# Binder edits against the SEP domain of the Dictyostelium p47 homolog

The target is the SEP domain of the NSFL1 cofactor p47 homolog from Dictyostelium discoideum.

Target sequence: VVEVKVTFWNQGFTIDDGPLRKYDNPENKELLDDIQRGIVPRELQKKATTPNGLSVTLINNHNQDYV

Starting minibinder: SDIKIYRKSRKFKDEKTGKDVDVVMELYVDKDKNVREVEATIKVDGKDLDPEPVKYRYDPEKNSLTLTANKPEDAKYVAALMSLYLKLLNIVQQ

The two are predicted to dock like this:
Amino acid sequence: VVEVKVTFWNQGFTIDDGPLRKYDNPENKELLDDIQRGIVPRELQKKATTPNGLSVTLINNHNQDYV
Amino acid sequence: SDIKIYRKSRKFKDEKTGKDVDVVMELYVDKDKNVREVEATIKVDGKDLDPEPVKYRYDPEKNSLTLTANKPEDAKYVAALMSLYLKLLNIVQQ
Repeated sequence: VVEVKVTFWNQGFTIDDGPLRKYDNPENKELLDDIQRGIVPRELQKKATTPNGLSVTLINNHNQDYV
Repeated sequence: SDIKIYRKSRKFKDEKTGKDVDVVMELYVDKDKNVREVEATIKVDGKDLDPEPVKYRYDPEKNSLTLTANKPEDAKYVAALMSLYLKLLNIVQQ
């Protein structure tokens, strides 16, 4: 099982320990749109195309700034 | 104490099987807008799948929801539930 952590902060979201992806950056729009439409994001699809399943953890830290 | 239930559903057609998928999520929210419990249901052509395609666990202390599909073909259900969860969270915060 491939594990992915998506954390939603005040300014944007992070995937695992990766860099902040700001909500107002149009480069992040495809992933956000896919999530809102209920489509597996392309980034997560690459992980899910292995012979393993997918586990996603969504953490709601909207009231917290990314540090 | 006061618990409000927020519910949202989504229907889509499975492109490989042609079957109708109905996904439902409910958030149980207290008066301070804290999510206390999450319930999720997946039906295909009106029936529950056995074994269930996605297992879920909600941790109210961390405000975290974990959605697990053990088979890659079930990732579409994870995506649908993610979408409902995020939409419901937005509604709760309004």

All structures and effects described here come from computational prediction, and none is measured.

## Trial 1: L65H, T66Y and K87I

Compared with the starting design, the initial baseline, L65H, T66Y and K87I in the binder produce far looser predicted binding. Positions 65 and 66 lie on binder strand 5, which pairs with a target strand. His65 keeps that pairing but sets a polar ring against the target's hydrophobic Leu58, while Tyr66 gives up a hydrogen bond to target Thr57. On the binder helix, Ile87 loses lysine's bond to the backbone of target Gln36. Any of these changes could contribute.

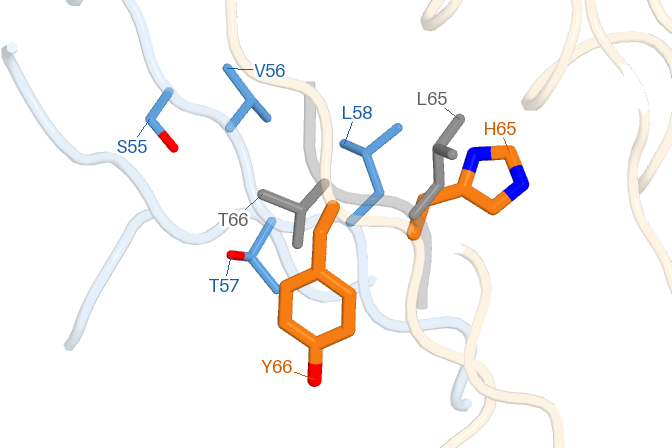
L65H and T66Y beside target Ser55, Val56, Thr57 and Leu58, with old side chains gray, new ones orange and target residues blue. Throughout, dashed lines are the polar contacts of just the one model drawn; the text counts only contacts that most of the models share.

## Trial 2: N63D and A79G

By the model's reckoning, the N63D/A79G variant is a stronger binder than the baseline. Asp63, on strand 5, retains its backbone pairing with target Asn60 and adds another hydrogen bond to it, as suits a carboxylate facing an amide. On the helix, Ala79 rests against target Gly38, Ile39 and Val40, whereas Gly79 only grazes this loop. Removing the methyl may relieve crowding, although neither edit is tested alone. Both carry forward.

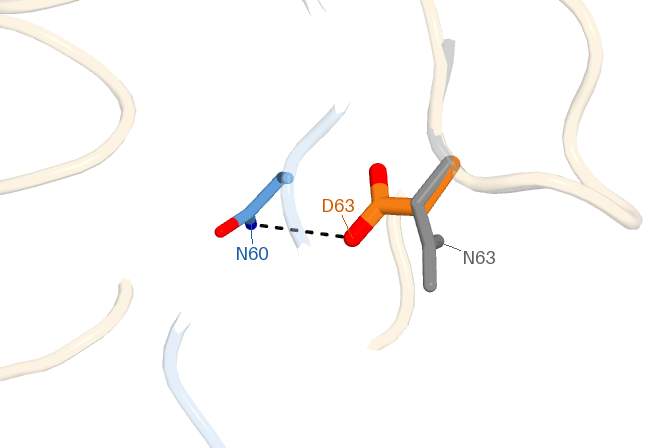
N63D beside target Asn60.

## Trial 3: D74R, G79L and Q93N

Carrying D74R, G79L and Q93N, the modelled complex appears less stable than the baseline. Leu79 reaches target Val40 and Leu54, but its bulk may disturb how the helix sits. In the binder's tail, the shorter Asn93 loses glutamine's hydrogen bonds to target Asn60 and His62. Helix position 74 makes no lasting contact in either form.

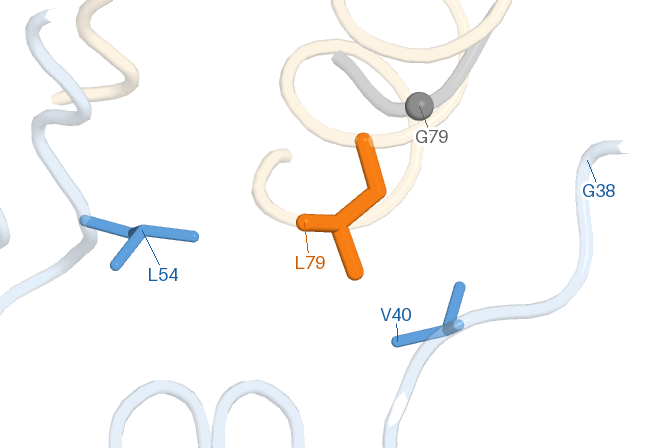
G79L with target Gly38, Val40 and Leu54.

## Trial 4: D63L, Y85L and Q93L

Together, D63L, Y85L and Q93L are predicted to reduce affinity sharply. Leu63 keeps only the backbone bond to target Asn60, and Leu93 merely brushes target Asn60 and His62, both hydrogen-bond partners of the glutamine it replaces. On the helix, Leu85 meets target Leu58 as tyrosine does. Placing hydrophobic side chains at a polar patch is a plausible source of the loss.

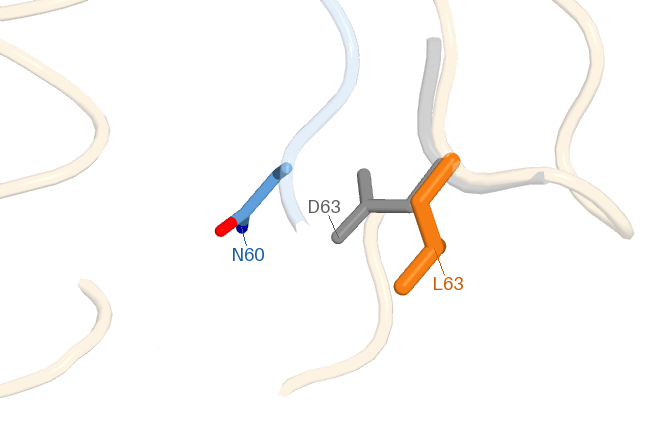
D63L beside target Asn60.

## Trial 5: L67V, V78F and L86V

Relative to the baseline, L67V, V78F and L86V produce much looser computed binding. On the helix, the shorter Val86 still touches target Gln36 but no longer reaches Phe8 or Ile35, which may leave a hydrophobic gap. The bulkier Phe78 exchanges target Leu54 for Val40, and Val67 preserves the strand 5 backbone bond to target Val56. The share of each edit is unresolved.

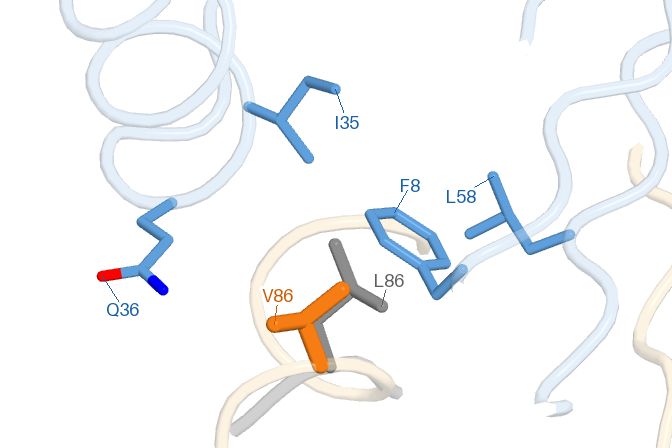
L86V with target Phe8, Ile35, Gln36 and Leu58.

## Trial 6: S64K and L67W

The model rates the S64K/L67W variant a weaker binder than the baseline. Both strand 5 residues gain contacts: Lys64 reaches target Thr57 as well as Ile59, and Trp67 leans on target Leu58. Binder Gln93, however, loses its hydrogen bond to target His62. The contacts offer no clear explanation, though the larger side chains may fit poorly along the paired strands.

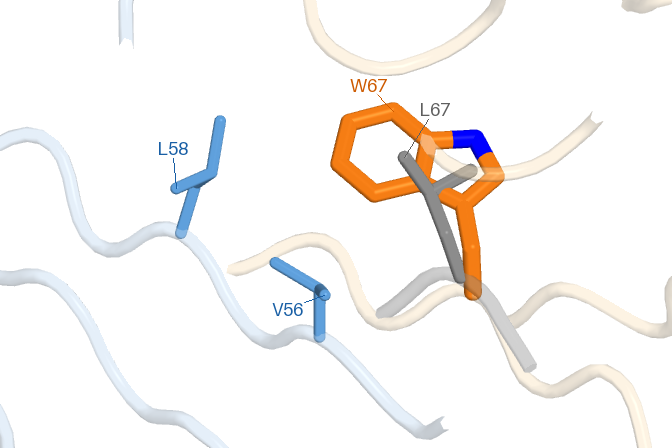
L67W with target Val56 and Leu58.

## Trial 7: D63Q, A75W and K87Y

With D63Q, A75W and K87Y, the predicted complex appears about as stable as the baseline. On the helix, Ala75 scarcely reaches the target, whereas Trp75 lies against target Gln45, Ala48 and Leu54. Gln63 retains only the backbone bond to target Asn60, and Tyr87 loses a faint contact with target Gln36. A gain at position 75 may offset a loss at 63.

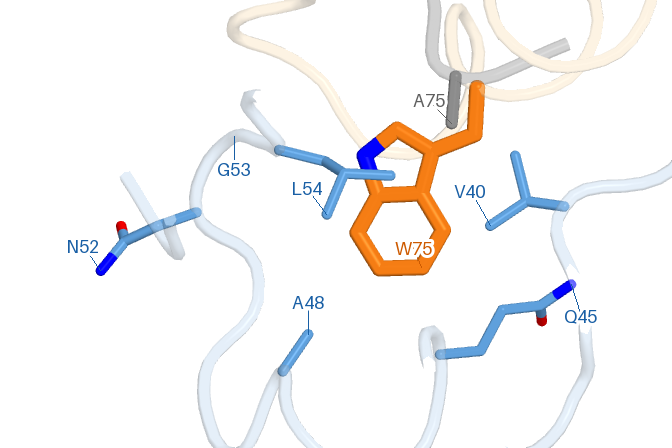
A75W with target Val40, Gln45, Ala48 and Leu54.

## Trial 8: N70K, P72K and A75L

The combination of N70K, P72K and A75L slightly enhances predicted affinity. Leu75 extends to target Gln45 and Leu54, plausibly covering nonpolar surface that alanine leaves open. Earlier in the helix, Lys72 trades proline's contact with target Asn52 for a glancing one with Thr50. Loop residue Lys70, like the asparagine before it, only skims the target. The three edits enter the baseline together, their effects unseparated.

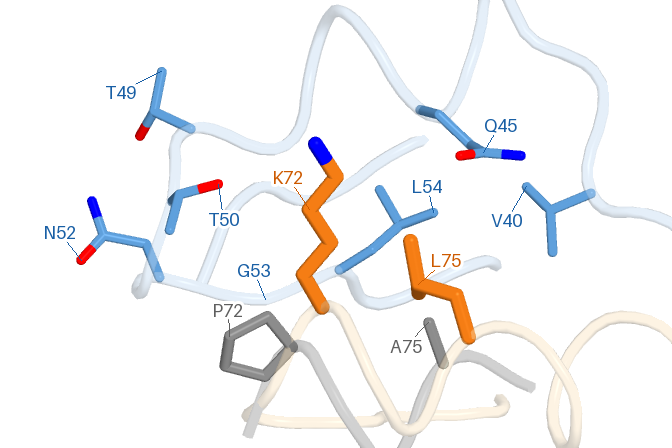
A75L and P72K with target residues including Gln45, Thr50, Asn52 and Leu54.

## Trial 9: S64G, L67I and I91L

S64G, L67I and I91L produce predicted binding roughly equivalent to that of the new baseline. Gly64 has less contact with target Ile59 than serine does, while Ile67 maintains the backbone bond to target Val56. Tail position 91 makes no persistent contact with either side chain. The serine at 64 thus seems dispensable in this combination.

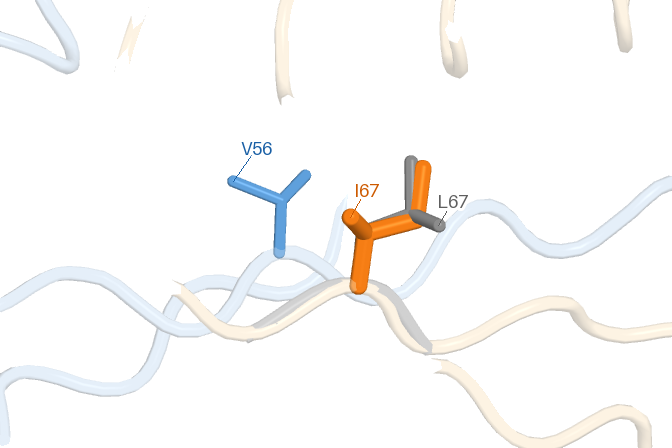
L67I beside target Val56.

## Trial 10: R36Q, K62E and L67I

In the model, the R36Q/K62E/L67I variant binds about as well as the baseline. Glu62, in the loop before strand 5, settles against target Ile59, which lysine hardly reaches, but a charged group has little to offer that hydrophobic residue. Binder position 36, on strand 3, stays outside the interface, and Ile67 again preserves the strand pairing.

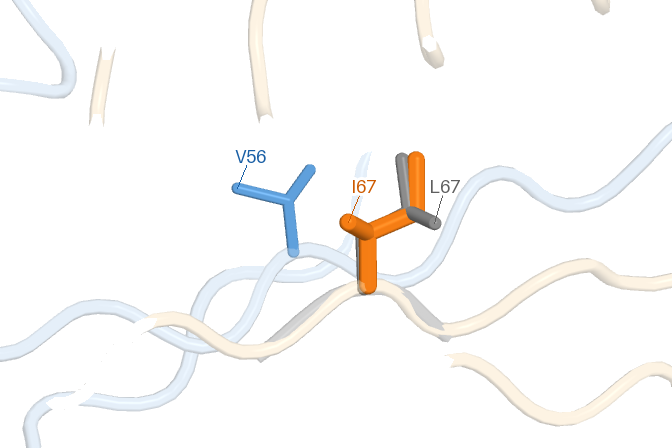
L67I and target Val56.

## Trial 11: L67I and I91L

Carrying L67I and I91L, the computed complex appears about as stable as the baseline. Both edits exchange hydrophobic isomers. Ile67 holds the backbone bond to target Val56, and Leu91, like isoleucine, finds no consistent partner. Binder Gln93 loses its hold on target His62 at no evident net cost.

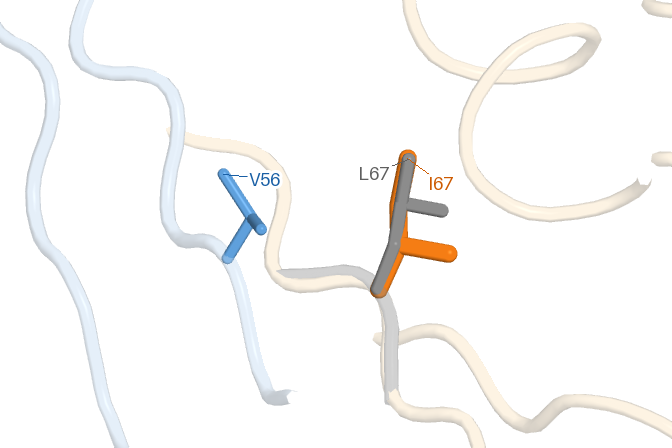
L67I shown with target Val56.

## Trial 12: L67I and Q93R

The pair L67I and Q93R is predicted to be essentially affinity-neutral. Arg93 stays against target His62 without glutamine's hydrogen bond, again suggesting that this bond matters little. Ile67 pairs with target Val56 just as leucine does.

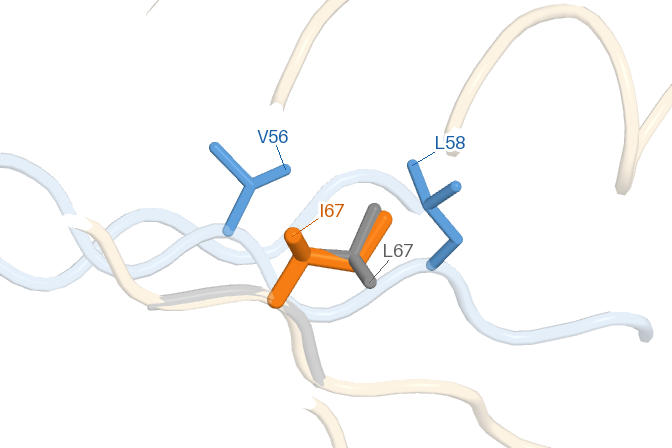
L67I with target Val56 and Leu58.

## Trial 13: R10Y and A69Y

Compared with the baseline, R10Y and A69Y produce about equivalent modelled binding. On binder strand 1, Tyr10 takes over arginine's hydrogen bond to the backbone of target Arg37 and rests on target Gly38. On strand 5, Tyr69 adds packing to its backbone bond with target Leu54, while binder Leu75 shifts from that residue to target Val40. One contact may simply replace another.

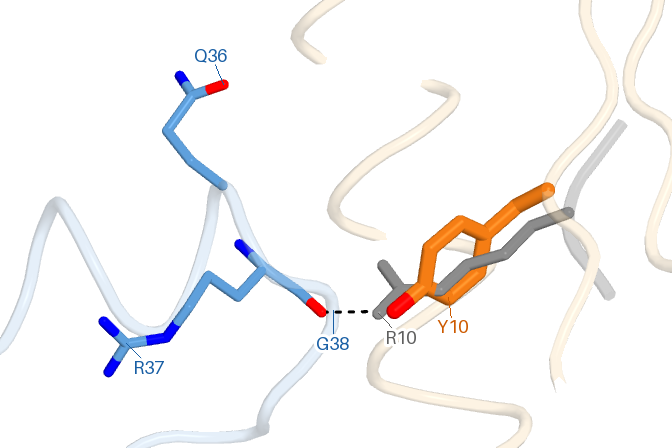
R10Y with target Gln36, Arg37 and Gly38.

## Trial 14: K13R, I91L and Q93E

By the model's estimate, the K13R/I91L/Q93E variant binds more strongly than the baseline. The binder's tail rearranges: Glu93 leaves target His62, Leu91 now lies against target Phe8 and His62, and binder Val92 meets target Ile35. This added hydrophobic contact may explain the gain. I91L makes no such contacts in trials 9 and 11, so Q93E may be what frees the tail to move. Position 13, on strand 1, remains off the interface, though an indirect effect is possible. All three edits carry forward.

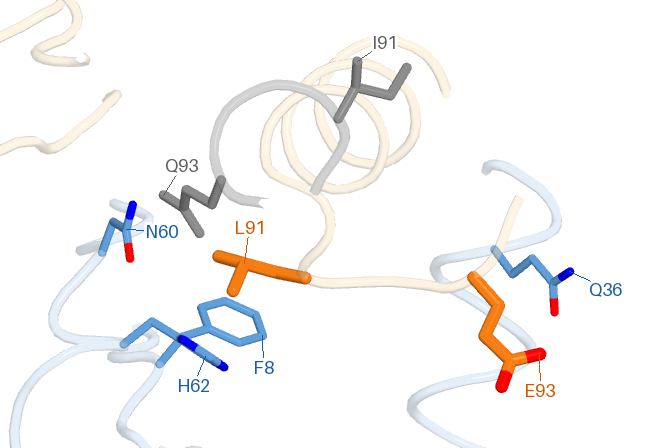
I91L and Q93E with target Phe8, Gln36, Asn60 and His62, the old binder overlaid on the new pose.

## Trial 15: D63N, G79A and V92L

With D63N, G79A and V92L, the modelled complex appears far less stable than the baseline. The first two edits reverse trial 2. Asn63 loses the extra hydrogen bond to target Asn60, and Ala79 again presses on the target loop, while binder Ala80 loses its backbone bond to target Gly38. This fits the idea that glycine allows a closer approach. Leu92 also gives up valine's contacts with target Ile35 and Gln36, which may add to the loss.

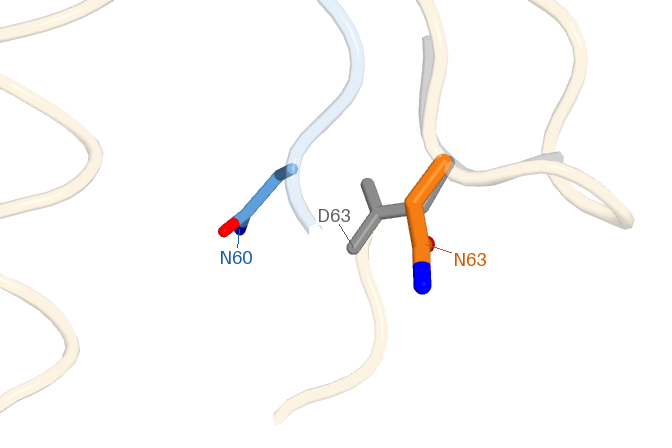
D63N beside target Asn60.

## Trial 16: V24T, S64A and S83N

Together, V24T, S64A and S83N reduce predicted affinity. On the helix, Asn83 keeps serine's bonds to the backbone of target Ile35 and Gln36 and adds contact with Gly38. However, binder Lys87 loses target Gln36 and binder Leu91 loses target Phe8, perhaps because the larger residue shifts the helix. Ala64 still touches target Ile59. Position 24, on strand 2, has no stable target contact, so any effect there is probably indirect.

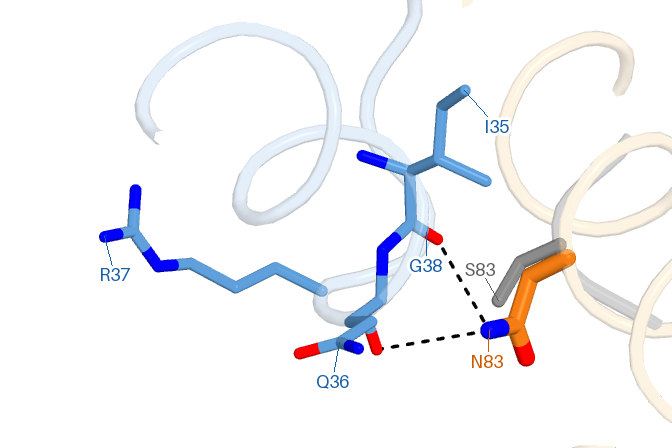
S83N with target Ile35, Gln36, Arg37 and Gly38.

## Combined edits: K13R, N63D, N70K, P72K, A75L, A79G, I91L and Q93E

The best design overall comes from trial 14 and includes the edits of trials 2 and 8. It is predicted to bind far better than the starting design, with a confidently modelled interface.

Final sequence: SDIKIYRKSRKFRDEKTGKDVDVVMELYVDKDKNVREVEATIKVDGKDLDPEPVKYRYDPEKDSLTLTAKKKEDLKYVGALMSLYLKLLNLVEQ

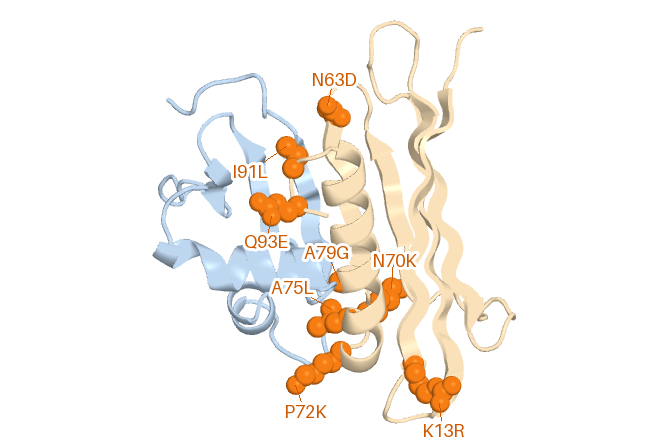
The final complex, with the target pale blue, the binder pale orange and side chains that differ from the start as orange spheres.

## What the predictions favor for this target

The predictions favor a binder strand whose residues 63, 65, 67 and 69 pair with the backbone of target Asn60, Leu58, Val56 and Leu54. Compact polar side chains supplement this pairing, with binder Asp63, Thr66 and Thr68 bonding to target Asn60, Thr57 and Ser55. Position 67 accepts leucine or isoleucine.

On the binder helix, they favor Gly79 and Ser83, small residues beside the target's Ile35 to Val40 segment, and hydrophobic side chains at 75, 78, 82 and 86, with Leu86 long enough to reach target Phe8 and Ile35. The tail covers the same patch through Leu91 and Val92 in the design carrying Glu93.

Because the edits come in groups, what to avoid is inferred. The predictions disfavor designs that enlarge binder position 79 or 83, shorten Leu86, put leucine at 63 and 93, or place His65, Tyr66 or Trp67 on the pairing strand.